Binder mutations against an ABM domain-containing protein

The target is an ABM domain-containing protein from Pseudomonadaceae.

Target sequence: MSIALFATLSPLPEHREVVLQALEALVQGTRNEPGNLRYDLYAGDDGSLQLHELYRDQAAIDAHRASPHYLAFREAAVAGGWMAAPTQVVQAVPVNVAQG

Starting binder: GEAEELLREVDEFERLFDEEAAEAPEDVREAYEGLFRVVVKALRKIAESGPASKELIERYWAMMFRWYIMLAQMREREERRRRSS

Here is the predicted structure of the unmutated complex.
């Protein structure tokens, strides 16, 4: 059963652009994962960055969280002090989702 | 000046990083090369924009240096593995 994640990133205003640039590698790497079904990035009008993710199962999420591109982004965000707040993640199940 | 010296140091370190990254597994190289270029671009922009954030410059250097060391350690482990097989 597929699993959705909704992640809200809260970059500091002065770091928003560098975070957007850094997310390019994360997006490309994640979309190449066999278990990733969707990885869409949106710019919130409140300054947040929003990710809509979809995975085949929990094992696919675990693989994503162990990936070089995920770990690299997390390390950079912490070391650079890019975020104003911890990333919020909501896990959800599909109920009525367009085919894409 | 300080800006010119920073840019010269960044250019030299970029060469060292690229040499080491070329030896890394493709998925690791692709993950870290992108981030490295983003940080280099940020440092160049700081150098061009006037008053520099010393703290941010130090954070970016530490980040880039850590990535370089990590890649070098991976290469050493790969070399040991190849000698053992």
């Amino acid at each position: 059963m597929s699993i959705a994640l909704f992640a809200t990133l809260s970059p500091l205003p002065e770091h928003r652009e560098v975070v957007l640039q850094a997310l390019e590698a994360l997006v490309q790497g994640t979309r190449n994962e066999p278990g990733n079904l969707r990885y869409d990035l949106y710019a919130g009008d409140d300054g947040s960055l929003q990710l809509h993710e979809l995975y085949r199962d929990q094992a696919a999420i675990d693989a994503h969280r162990a990936s070089p591109h995920y770990l690299a982004f997390r390390e950079a965000a912490v070391a650079g002090g890019w975020m104003a707040a911890p990333t919020q993640v909501v896990q959800a199940v599909p109920v009525n989702v367009a085919q894409g | 000046g300080e800006a010119e010296e920073l840019l010269r140091e960044v250019d030299e370190f970029e060469r060292l990083f690229d040499e080491e990254a070329a030896e890394a597994p493709e998925d690791v190289r692709e993950a870290y090369e992108g981030l490295f270029r983003v940080v280099v671009k940020a440092l160049r922009k700081i150098a061009e924009s006037g008053p520099a954030s010393k703290e941010l410059i130090e954070r970016y250097w530490a980040m880039m240096f850590r990535w370089y060391i990590m890649l070098a350690q991976m290469r050493e482990r790969e070399e040991r593995r190849r000698r053992s097989s």

Nothing here is measured in a lab: every structure and every outcome is a computational prediction.

What does D to F at position 27 do? In the starting binder, D27 sits in the second helix and rests against the target's P68. Predicted affinity decreases, so the starting design remains the current lead. F27 still meets P68, but the binder's V28 loses that contact. The bulky ring may disturb its neighbor's fit without finding any new surface of its own.

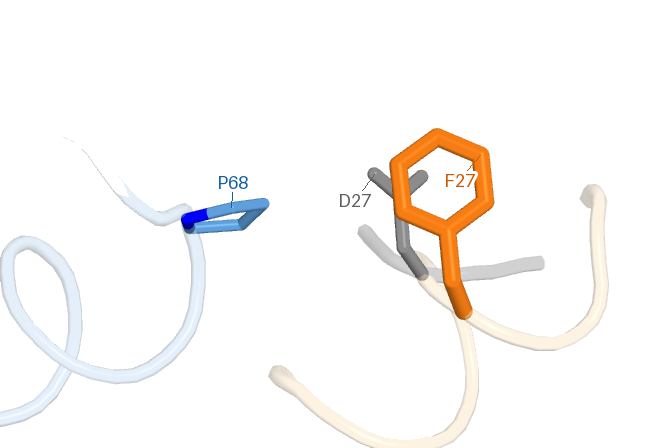
D to F at position 27 beside the target's P68, with the old side chain gray, the new one orange and target residues blue. Each close-up shows one of several predicted models, with close polar atoms joined by dashes; the discussion ignores those that don't recur across predictions.

How does the binder respond to Y to M at position 32? Y32, also in the second helix, lies against the target's A72 and hydrogen bonds to its E75. The result is a large decrease in predicted affinity. M32 only grazes A72 and makes no hydrogen bond. A flexible chain probably covers this patch less well than a broad, flat ring.

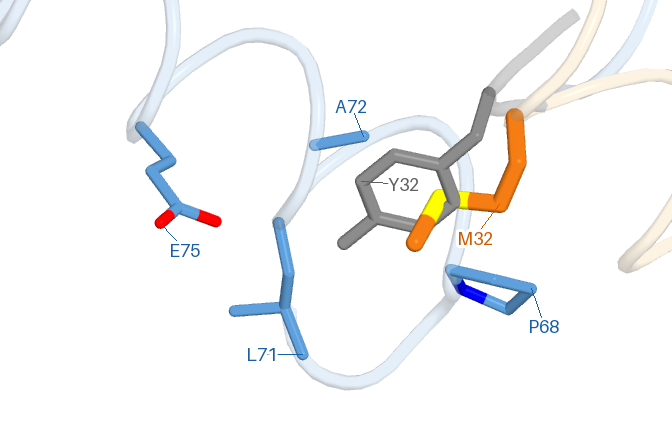
Y to M at position 32, with the target's P68, L71, A72 and E75.

What about Y to W at position 60? From the binder's third helix, Y60 both touches and hydrogen bonds to W82 in a target loop. Predicted affinity decreases sharply, and the mutant has no reliable modelled placement on the target. Tryptophan is larger and carries its hydrogen-bond donor elsewhere, so it may be unable to meet W82 as tyrosine does.

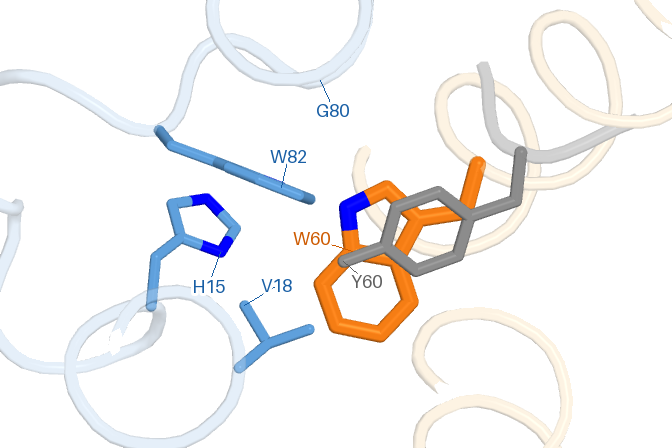
Y to W at position 60, with the target's H15, V18, G80 and W82.

What follows from E to Q at position 33? E33, in the binder's second helix, has no lasting contact with the target. Predicted affinity increases, and this mutant becomes the current lead. Q33 makes no steady contact either, but the binder's Y32 now reaches the target's P68, L35 reaches F73, and L56 moves from H15 to G80. Removing a negative charge may help the helices settle, though the contacts show no direct cause.

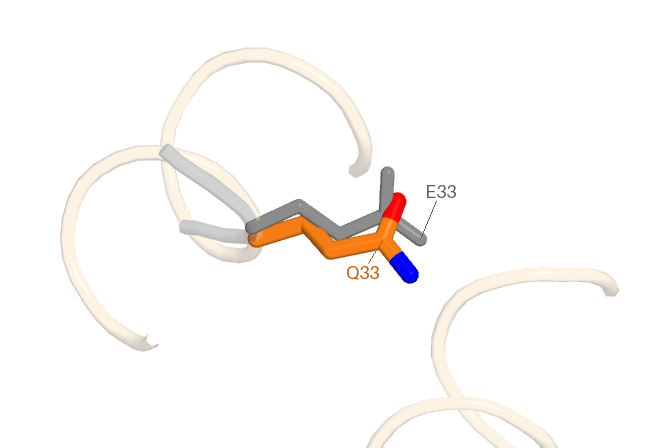
E to Q at position 33, with no target residue near enough to be drawn.

With Q33 in place, what does Y to L at position 32 bring? In the current lead, Y32 lies across the target's P68 and A72. The mutant shows a steep decrease in predicted affinity. L32 keeps only P68. Leucine is hydrophobic, but seems too small to span both residues.

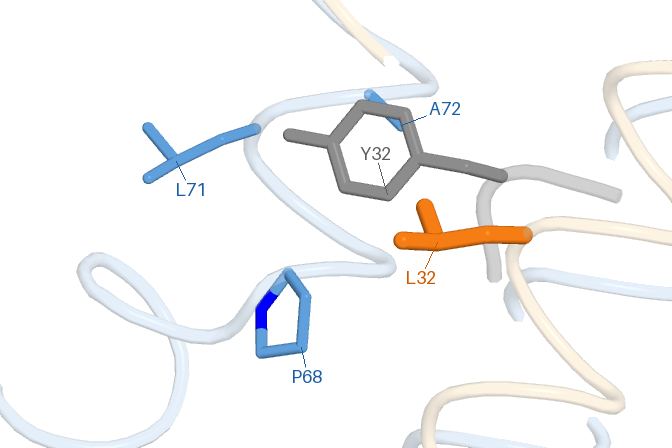
Y to L at position 32, with the target's P68, L71 and A72.

What happens with W to N at position 67? W67, in the binder's third helix, leans on the target's E75 and A76 and hydrogen bonds to E75. Predicted affinity decreases greatly. N67 just brushes A72 and A76, and the hydrogen bond is gone. Asparagine can donate such bonds, but probably lacks the reach and the nonpolar surface of tryptophan.

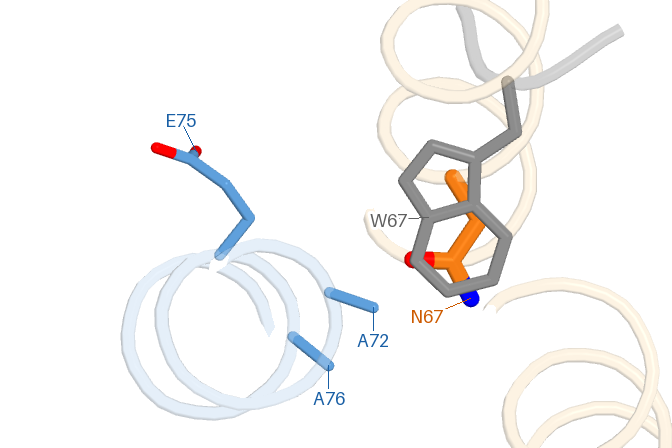
W to N at position 67, with the target's A72, E75 and A76.

How does V to A at position 38 fare? V38, in the binder's second helix, nestles against Q21 and A22 on a target helix. There is a large decrease in predicted affinity. A38 touches the same pair, but the binder shifts, gaining contacts with the target's V18 and E17 while losing those made by its own Y32 to P68 and L56 to G80. Valine may be a spacer whose size sets how the binder sits.

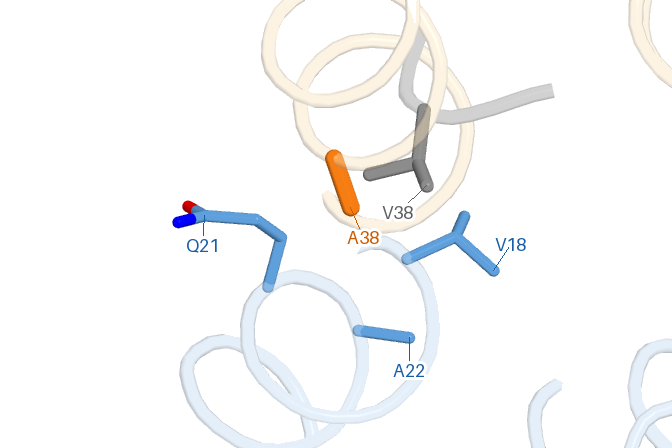
V to A at position 38, with the target's V18, Q21 and A22.

What is the effect of R to E at position 59? In the current lead, R59 of the third helix lies against the target's A79 and hydrogen bonds to its backbone. Predicted affinity decreases steeply, and no dependable binding arrangement emerges. A79 is near the end of a helix, where exposed carbonyl oxygens welcome donors and positive charge. Glutamate offers neither, which likely accounts for the loss.

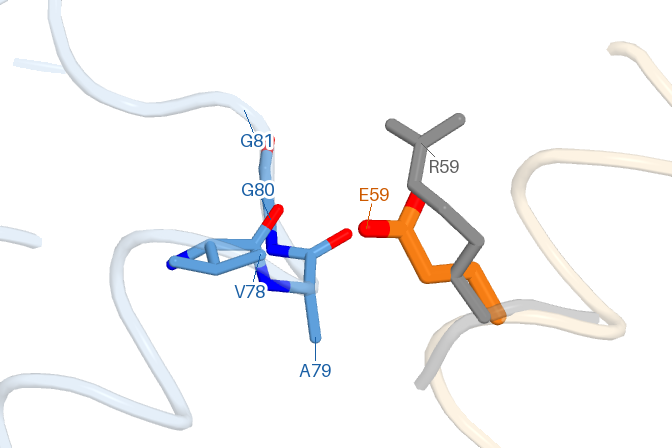
R to E at position 59, overlaid on the earlier design's pose, with the target's V78, A79, G80 and G81.

And M to W at position 63? M63, in the binder's third helix, fits against the target's E75, A76 and A79. Predicted affinity decreases by a wide margin, leaving the binder's position uncertain. Methionine can bend to follow a helix surface, whereas a rigid double ring plausibly crowds it.

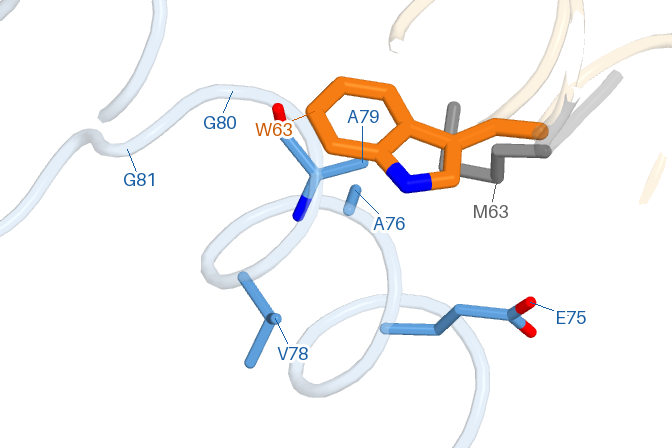
M to W at position 63, overlaid on the earlier design's pose, with target residues including E75, A76 and A79.

Where does Y to I at position 32 lead? The binder's Y32 covers the target's P68 and A72. A large decrease in predicted affinity follows. I32 misses P68 and hardly reaches A72. Methionine, leucine and isoleucine all fall short here, suggesting that the site needs the shape and reach of tyrosine as well as hydrophobicity.

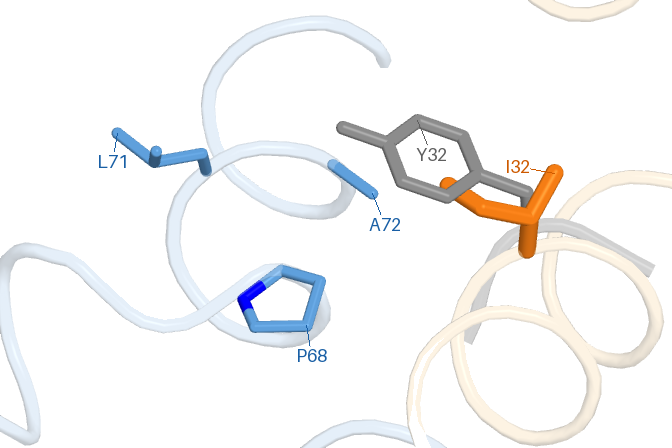
Y to I at position 32, with the target's P68, L71 and A72.

What comes of W to I at position 67? The binder's W67 contacts the target's E75 and A76, with a hydrogen bond to the former. Predicted affinity decreases heavily. I67 holds on to A76 but loses E75 altogether. Since neither a small polar residue nor a branched nonpolar one substitutes, tryptophan's value probably lies in combining a broad surface with a well-placed donor.

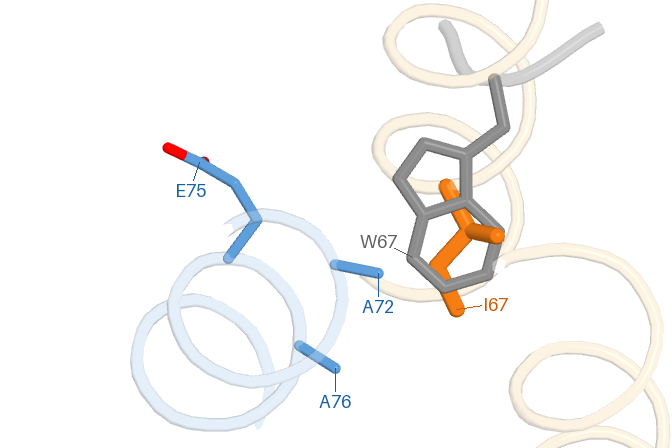
W to I at position 67, with the target's A72, E75 and A76.

How about R to F at position 59? The binder's R59 touches the target's A79 and bonds to its backbone. The mutant suffers a large decrease in predicted affinity and cannot be placed with confidence. Phenylalanine brings no negative charge, so repulsion alone cannot explain both losses at this position. What it shares with glutamate is the lack of a long, positively charged donor.

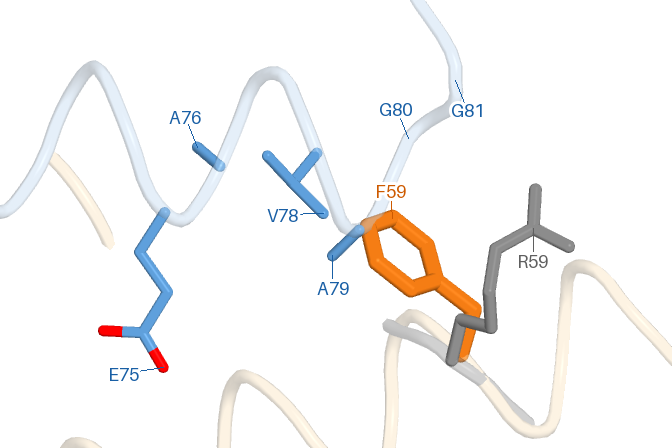
R to F at position 59, overlaid on the earlier design's pose, with target residues including V78, A79 and G80.

What does L to V at position 56 change? L56, in the binder's third helix, rests on the target's G80. Predicted affinity decreases. V56 scarcely reaches G80, and the binder's L35 loses the target's F73. Glycine has no side chain to meet a partner halfway, so leucine's extra length probably matters.

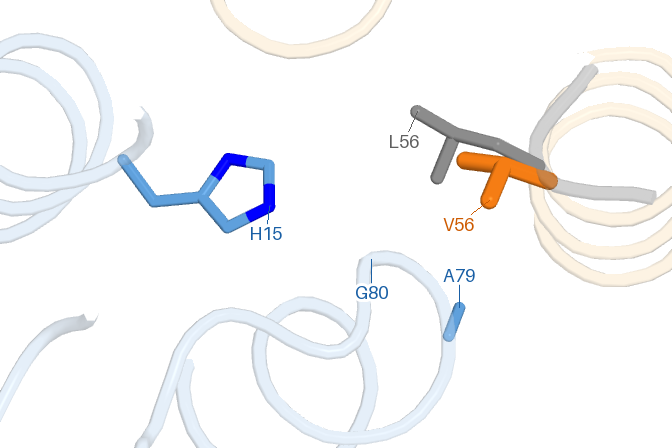
L to V at position 56, with the target's H15, A79 and G80.

How does Y to F at position 60 turn out? In the current lead, Y60 lies against the target's G80 and hydrogen bonds to its W82. The decrease in predicted affinity is large. F60 touches both residues but cannot form the bond. Only a hydroxyl has been removed, so this mutant and the earlier tryptophan point to a precisely placed hydrogen bond as the likely requirement.

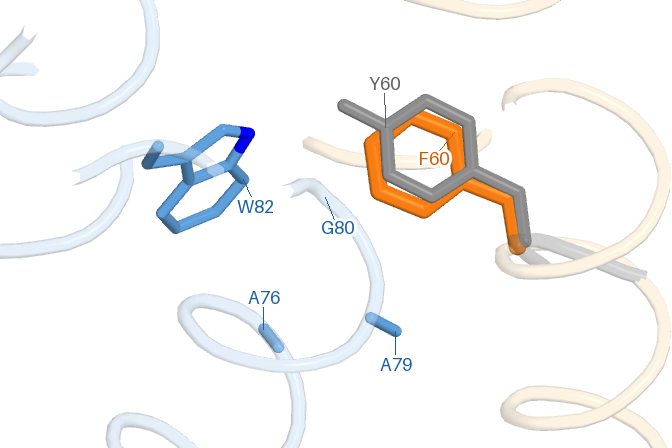
Y to F at position 60, with the target's A76, A79, G80 and W82.

What results from A to G at position 31? A31, in the binder's second helix, sits against the target's P68 and H69. Predicted affinity increases, making this mutant, which retains Q33, the current lead. G31 only skims the target's P68, H69 and A72. The binder's W67 gains A72, while its V28 loses P68 and its R66 loses a salt bridge to E75. Glycine usually destabilizes helices, but dropping the methyl group may ease a tight fit; the contacts alone do not explain the gain.

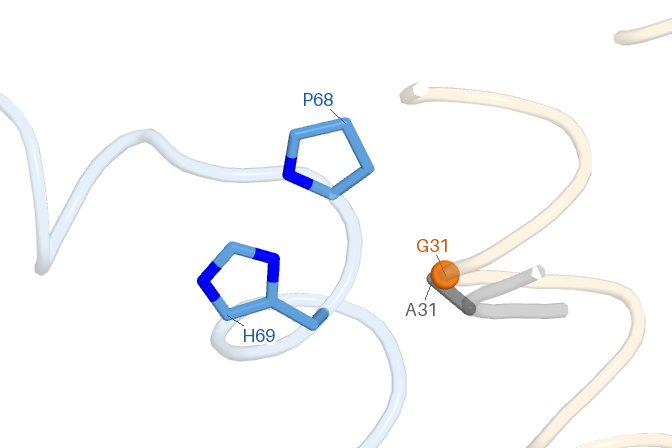
A to G at position 31, with the target's P68 and H69.

What does V to R at position 38 do? The binder's V38 still sits against the target's Q21 and A22. Predicted affinity decreases sharply, with no trustworthy model of the bound mutant. A long, charged side chain probably cannot fit this close approach. Together with the alanine mutant, this suggests a narrow size preference.

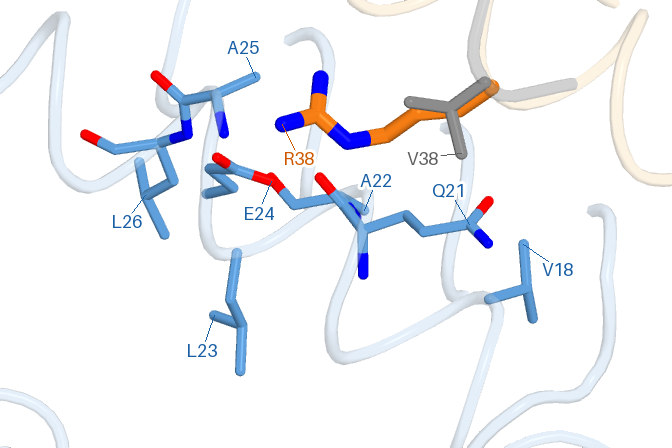
V to R at position 38, overlaid on the earlier design's pose, with target residues including V18, Q21, A22 and A25.

Which design is best overall? It carries E to Q at position 33 and A to G at position 31. Its predicted affinity is far above that of the start, and its interface is modelled with confidence.

Final binder: GEAEELLREVDEFERLFDEEAAEAPEDVREGYQGLFRVVVKALRKIAESGPASKELIERYWAMMFRWYIMLAQMREREERRRRSS

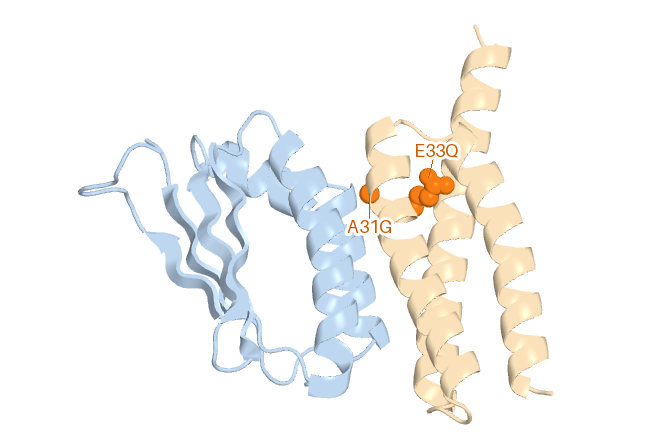
The whole final complex, with the target pale blue, the binder pale orange and the side chains that differ from the start as orange spheres.

So what does this target want from a binder? The predictions favor two helices fitted closely to an alanine-rich surface. On the binder's second helix, they favor tyrosine at 32 across the target's P68 and A72, and a compact valine at 38 against Q21 and A22. The binder's L35 contacts the target's A22, A72 and F73, and K41 contacts Q21, though neither is tested by mutation. Glycine at 31 and uncharged glutamine at 33 are favored, probably for indirect reasons.

On the third helix, the predictions favor leucine at 56 to reach the target's G80 and flexible methionine at 63 over E75, A76 and A79. They also favor three hydrogen-bonding side chains: arginine at 59 for the target's A79 backbone, tyrosine at 60 for W82 and tryptophan at 67 for E75. They argue against losing those bonds, replacing the ring at 32 with an aliphatic chain, shortening 38 or 56, and adding bulk at 27, 38, 60 or 63.